Substitutions in a minibinder directed at an EthD domain-containing protein

The target is an EthD domain-containing protein from Alphaproteobacteria, and the sequence used here may represent a single domain of it.

Target sequence: MVKLTYIIFPRPDLDREEARRRWMEDHGALMEKHAATLRVARYVQTPHVADPLEEVMASARGIECRSPLGMAEIYWASREDLEFSFQDRDGRRAYRELVEDEKRFATATLSPWLGSEREVIAHGAGA

The site under study is a helical surface that combines charged, polar and hydrophobic side chains. The binder is an 88-residue minibinder whose starting form has no reliably predicted position on the target.

Starting binder sequence: PQFVYAIFSFFPLPDDEALIEDMAEAADEQIEKVKAGADPEEARRELLEAFRRLARKHGYDPEDLPLEEIAGALIRVAEKIYVKGLYQ

All structures are modeled, and the effects on binding are computed estimates that have not been tested by experiment. Each design is made from the best one so far, called the incumbent, and is compared with it. Substitutions always refer to the binder.

1. If S9F and D15S are made, binding to the target is predicted to be poorer. The first substitution puts a large aromatic ring in place of a small hydroxyl side chain in helix 1, and the second removes a negative charge from the loop that follows. Neither this design nor the incumbent can be placed reliably on the target, so no contact explains the decline. The starting design is retained.

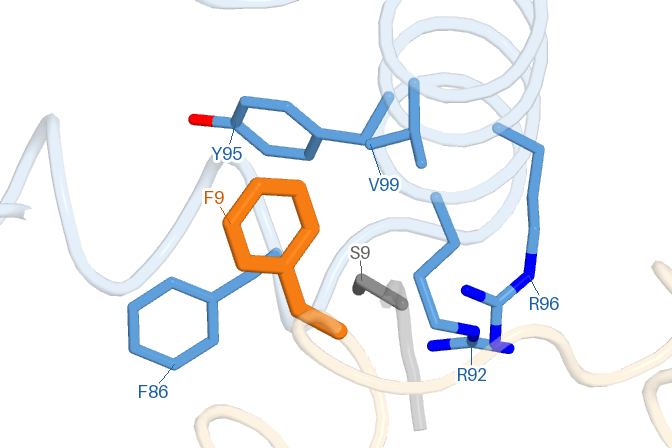
Close-up of S9F, with the old side chain in gray, the new one in orange, and target residues Phe86, Arg92, Tyr95, Arg96 and Val99 in blue. Throughout, dashed lines are the polar contacts of just the one model drawn; the text goes by what most predictions agree on, which may be fewer bonds.

2. If the binder undergoes F11Y and D15E, its complex with the target is expected to form about as readily. Neither loop position has defined contacts in the incumbent. In the new model, binder Tyr11 grazes target Arg96, while binder Glu15 lies against target Arg93 and forms a salt bridge with it. An acidic side chain is a natural partner for arginine, but the substitutions together bring no net predicted gain and are not kept.

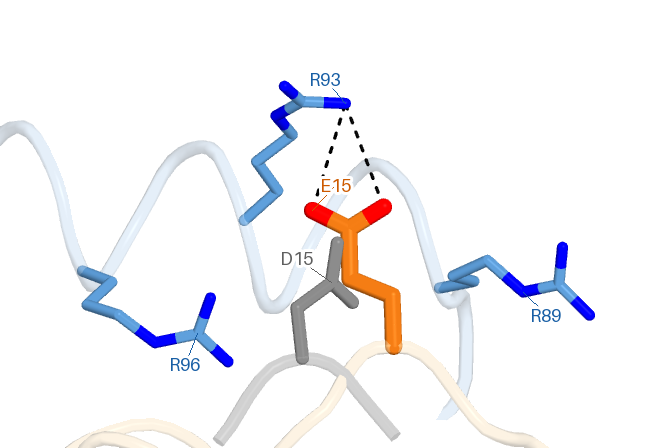
The D15E substitution with target residues Arg89, Arg93 and Arg96.

3. The pair F10I and L13N appears inconsequential for predicted binding. Helix 1 exchanges an aromatic ring for a branched aliphatic group, and the loop exchanges a hydrophobic side chain for a polar amide. The binder's placement is uncertain before and after, so the result says little about what these positions tolerate in a formed interface. The incumbent is unchanged.

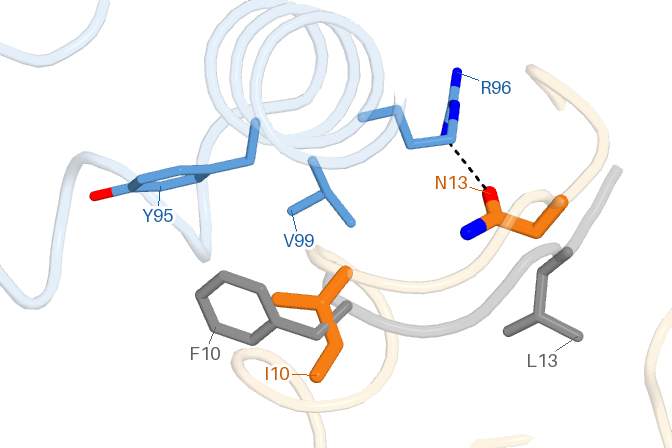
F10I and L13N shown with target residues Tyr95, Arg96 and Val99.

4. If P12Q, D15W and I20Q are made, modeled binding is poorer. The loop loses both a proline that restricts its backbone and an acidic group, while helix 2 trades a hydrophobic residue for a polar one. A looser loop or weaker internal packing could contribute, although neither binder offers a dependable bound structure in which to check this. The design is set aside.

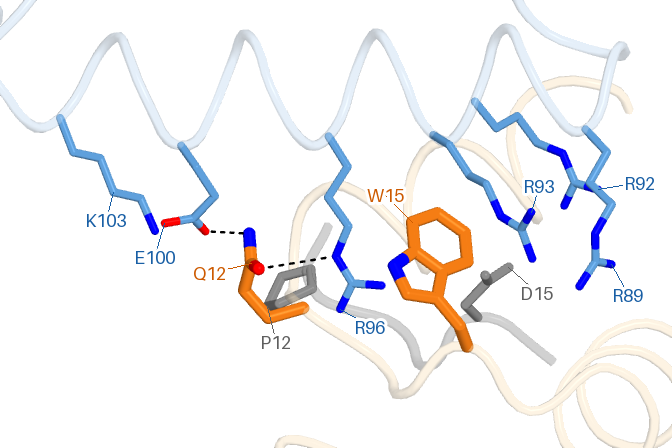
D15W and P12Q shown with target residues including Arg89, Arg92, Arg93 and Arg96.

5. With Y5W, S9E and E17Y, the complex is predicted to form less readily. Helix 1 gains a larger ring at position 5 and a negative charge at position 9, and helix 2 exchanges a negative charge for an aromatic ring at position 17. The binding mode remains unresolved, and the decline cannot be assigned to any one substitution. None is carried forward.

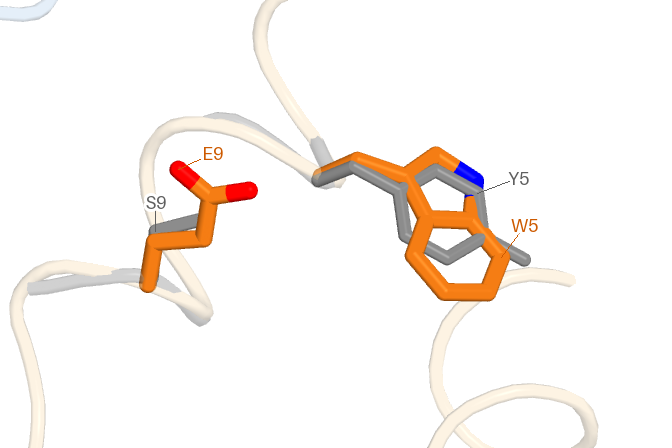
S9E and Y5W with the old binder superimposed on the new pose, where no target residue is near enough to be drawn.

6. The combination of A6F and E17Q appears detrimental to predicted binding. Binder Phe6 adds considerable bulk to helix 1, while Gln17 keeps roughly the shape of glutamate in helix 2 but lacks its charge. Losing an acid could be unfavorable near an arginine-rich surface, though there are no trustworthy contacts to support that inference. The starting design remains the incumbent.

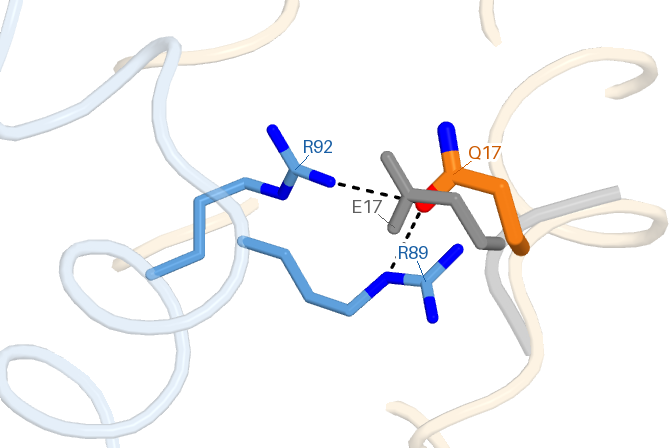
The E17Q substitution with target residues Arg89 and Arg92.

7. If Y5L and F11Q are made, binding is expected to be comparable. Each removes an aromatic ring from the binder, leaving an aliphatic side chain in helix 1 and a polar one in the loop. Like the incumbent, this design has no well-defined position on the target, so the tie does not show that the rings are dispensable in a bound complex. The substitutions are not adopted.

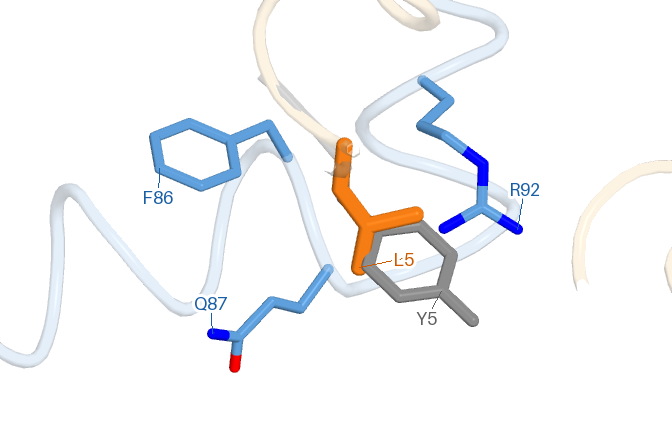
Y5L shown with target residues Phe86, Gln87 and Arg92.

8. If the binder undergoes Y5F, A6I and I20V, its complex is predicted to form less readily. In helix 1, position 5 loses its hydroxyl and position 6 gains a larger, branched side chain. In helix 2, position 20 becomes shorter by one carbon. No credible interface is available before or after to account for the result, and the incumbent stands.

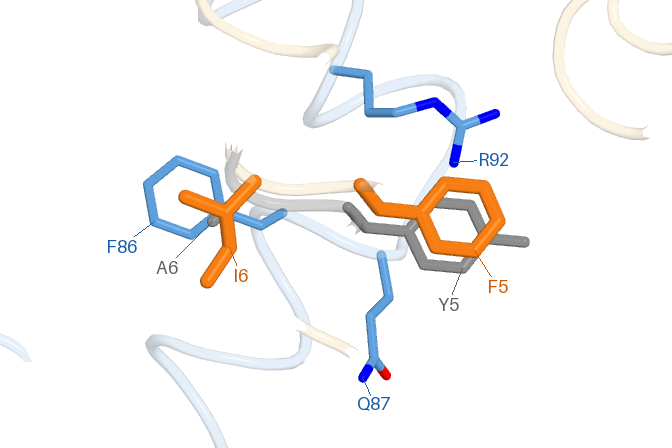
Y5F and A6I shown with target residues Phe86, Gln87 and Arg92.

9. S9E together with L13W appears detrimental to computed binding. The design places a carboxylate in helix 1 and a bulky indole in the loop, and its placement on the target stays uncertain. Glutamate at binder position 9 also accompanies the decline in design 5, which suggests that a charge is unwelcome there, although other substitutions are present in both cases. The pair is discarded.

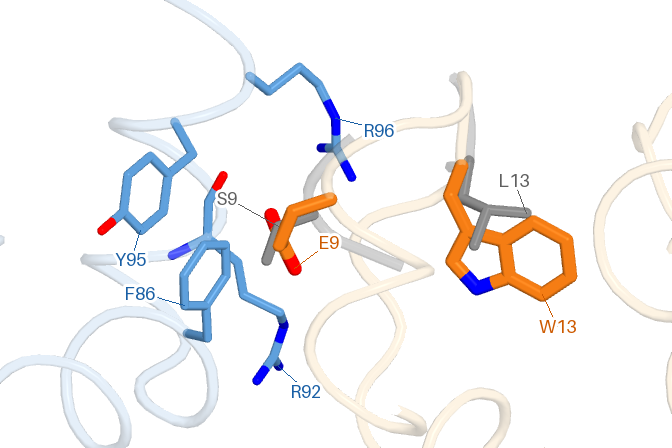
S9E and L13W shown with target residues Phe86, Arg92, Tyr95 and Arg96.

10. If S9V and I20V are made, binding is predicted to be far better. Where the incumbent has no settled placement, binder Val9 in helix 1 now nestles against target Phe86, Arg92 and Tyr95 and makes a backbone hydrogen bond to target Arg96. A compact hydrophobic side chain plausibly suits these aromatic rings and the aliphatic stem of the arginine better than serine does. Binder Val20 only brushes target Arg92 and also occurs in the poorer design 8, so Val9 is the likelier cause, though it is not tested alone. This design becomes the incumbent, carrying both substitutions forward.

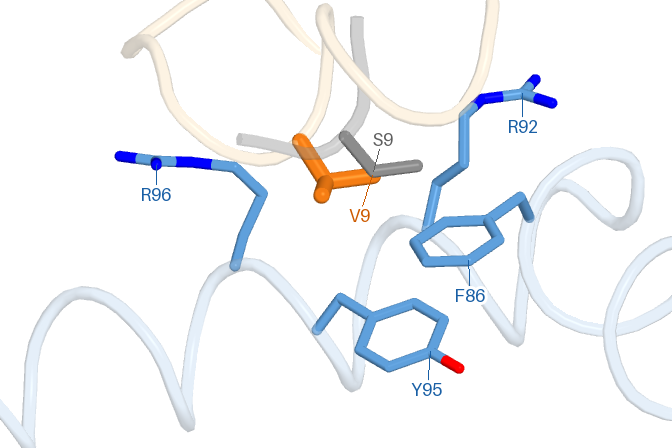
The S9V substitution with target residues Phe86, Arg92, Tyr95 and Arg96.

11. If the binder undergoes P1F, A6V and Q30M, its complex is expected to form more readily. At the binder's N-terminus, Pro1 has no persistent contact, whereas Phe1 rests against target Glu83. Binder Val6 meets target Phe86 as alanine does, but offers more nonpolar surface. Position 30 in helix 2 makes no lasting contact in either form. Elsewhere, binder Phe11 gains a backbone hydrogen bond to target Arg96, while binder Gln2 and Tyr5 lose their packing against target Glu83 and Phe86, respectively. Added packing at positions 1 and 6 may outweigh those losses, and all three substitutions enter the incumbent.

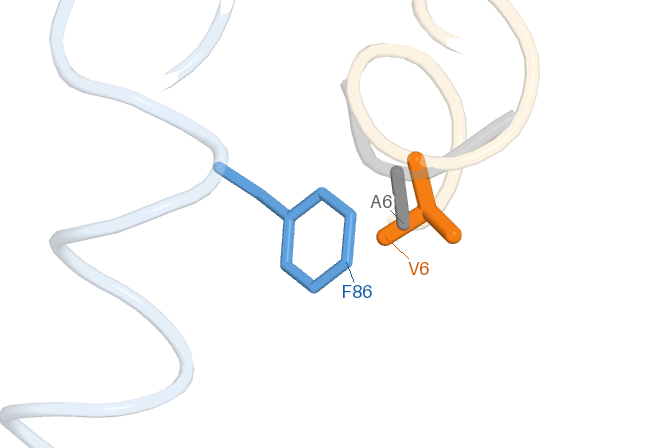
A6V shown with target residue Phe86.

12. The pair I7L and Y87F appears beneficial to predicted binding. Neither binder position 7, in helix 1, nor binder position 87, in the C-terminal loop, touches the target consistently before or after. The interface nevertheless shifts. Binder Phe1 extends its packing to target Phe86 and Gln87, binder Tyr5 regains target Phe86, and binder Phe11 loses its backbone hydrogen bond to target Arg96. The effect is presumably indirect, perhaps through a change in how helix 1 sits against the rest of the binder. This design becomes the incumbent.

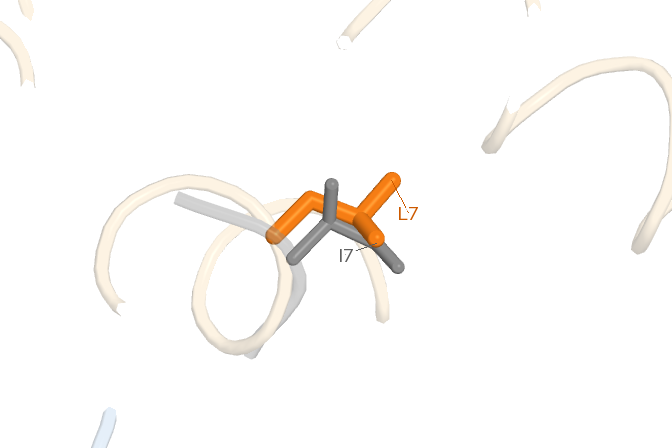
Close-up of I7L, with no target residue near enough to be drawn.

13. If F1L and F10D are made, binding is predicted to be far poorer. Binder Phe1 lies across target Glu83, Phe86 and Gln87, but Leu1 keeps no stable contact. In helix 1, binder Phe10 packs against target Val99, which Asp10 scarcely reaches. A broad ring probably covers the first patch better than leucine can, and a short, charged side chain is a poor match for valine. The share of each substitution in the loss is unknown, and both are rejected.

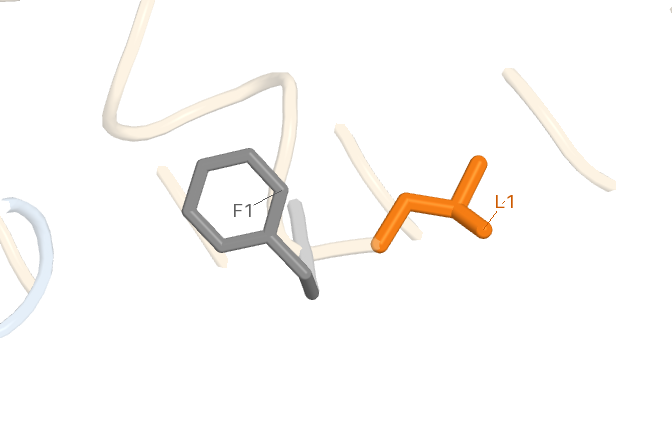
F1L with the old binder superimposed on the new pose, where no target residue lies close enough to be drawn.

14. With Y5W, V9Y and F10W, the complex is expected to form far less readily. Each substitution enlarges a contact residue of helix 1. In the incumbent, binder Tyr5 meets target Phe86, Gln87 and Arg92, binder Val9 sits among target Phe86, Arg92 and Tyr95, and binder Phe10 covers target Val99. The new design can no longer be positioned with confidence. Crowding of a closely fitted face is a reasonable inference, particularly at position 9, where the increase in size is greatest. The incumbent is retained.

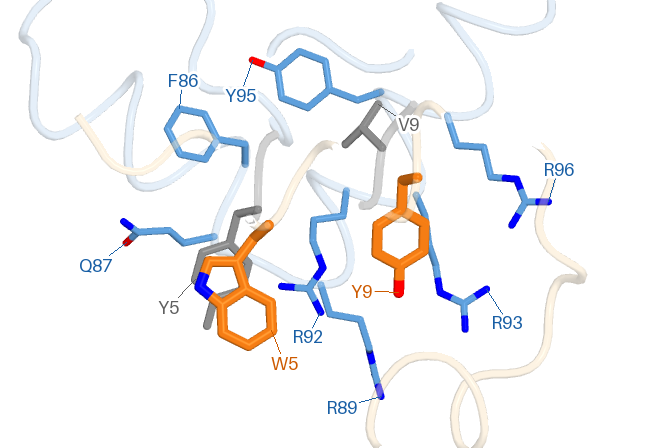
V9Y and Y5W shown with target residues including Phe86, Gln87, Arg92, Tyr95 and Arg96.

15. The set V6A, V9S and V20I, which restores the starting residues at these positions, appears strongly detrimental to modeled binding. Binder Ala6 still touches target Phe86, and binder Ile20, like valine, only skims target Arg92. Binder Ser9 stays against target Phe86, Arg92 and Tyr95 but loses the backbone hydrogen bond to Arg96. Binder Phe1 also parts from target Phe86 and Gln87, and binder Tyr5 from target Phe86. New packing of binder Phe10 against target Phe86 and a backbone hydrogen bond from binder Leu13 to target Arg96 do not compensate. The smaller residues at positions 6 and 9 probably reach the same neighbors while burying less nonpolar surface. The valines are kept.

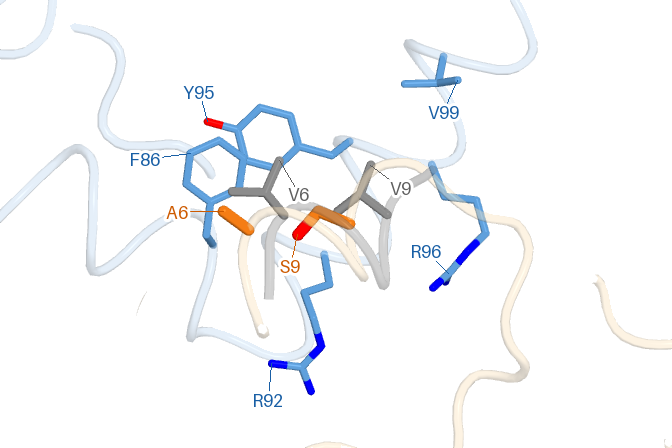
V9S and V6A shown with target residues Phe86, Arg92, Tyr95, Arg96 and Val99.

16. If Y5F and V20M are made, binding is predicted to be far poorer. Binder Tyr5 contacts target Phe86, Gln87 and Arg92, whereas Phe5 retains only Arg92. Binder Met20 gives up valine's marginal contact with target Arg92, and binder Pro12 no longer rests on target Arg96. The tyrosine hydroxyl may help seat the ring, in keeping with the poorer result of design 8, although no hydrogen bond from it is identified. The longer methionine could also disturb the binder's own packing. Neither substitution is adopted.

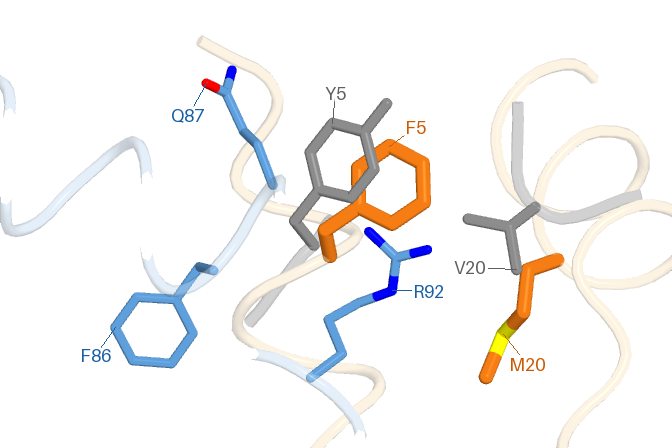
Y5F and V20M shown with target residues Phe86, Gln87 and Arg92.

The best design overall is design 12, which carries P1F, A6V, I7L, S9V, I20V, Q30M and Y87F. Its interface is modeled with confidence, and its predicted binding is far better than that of the starting design.

Final binder sequence: FQFVYVLFVFFPLPDDEALVEDMAEAADEMIEKVKAGADPEEARRELLEAFRRLARKHGYDPEDLPLEEIAGALIRVAEKIYVKGLFQ

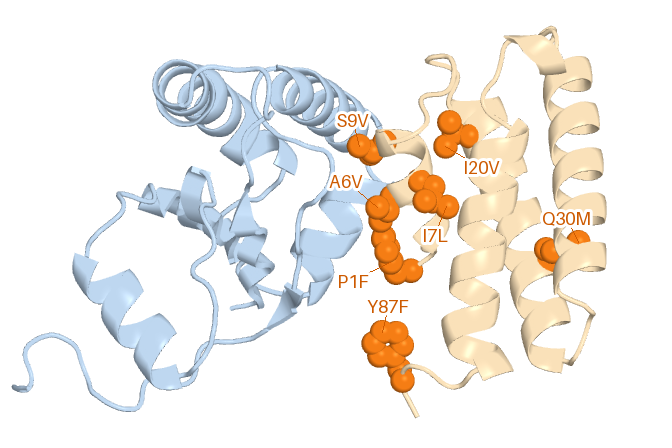
The whole final complex, with the target in pale blue, the binder in pale orange and the side chains that differ from the start as orange spheres.

The predictions favor a binder that presents a closely fitted, largely hydrophobic helix face to target Phe86, Tyr95 and Val99. At its center, binder position 9 is best served by a compact nonpolar residue such as valine, which fits against target Phe86, Arg92 and Tyr95 and makes a backbone hydrogen bond to Arg96. Around it, the favored binder has phenylalanine at position 1 over target Glu83, Phe86 and Gln87, tyrosine at position 5 against target Phe86, Gln87 and Arg92, valine at position 6 on target Phe86, and phenylalanine at position 10 on target Val99.

Beside this face, the favored model meets the target's arginines with residues present from the start. Binder Asp15 forms salt bridges with target Arg89 and Arg93 and a backbone hydrogen bond to Arg89. Binder Glu17 lies against target Arg89 and pairs with Arg92, while binder Pro12 rests on target Arg96. Acidic side chains therefore seem suited to positions 15 and 17.

The predictions disfavor designs that remove these acids, put a polar, charged or bulky aromatic residue at position 9, replace the rings at positions 1 and 10 with leucine and aspartate, take the hydroxyl from Tyr5, or enlarge several residues of the helix face at once. Because every design changes more than one residue, these preferences are inferred from combinations and their modeled contacts.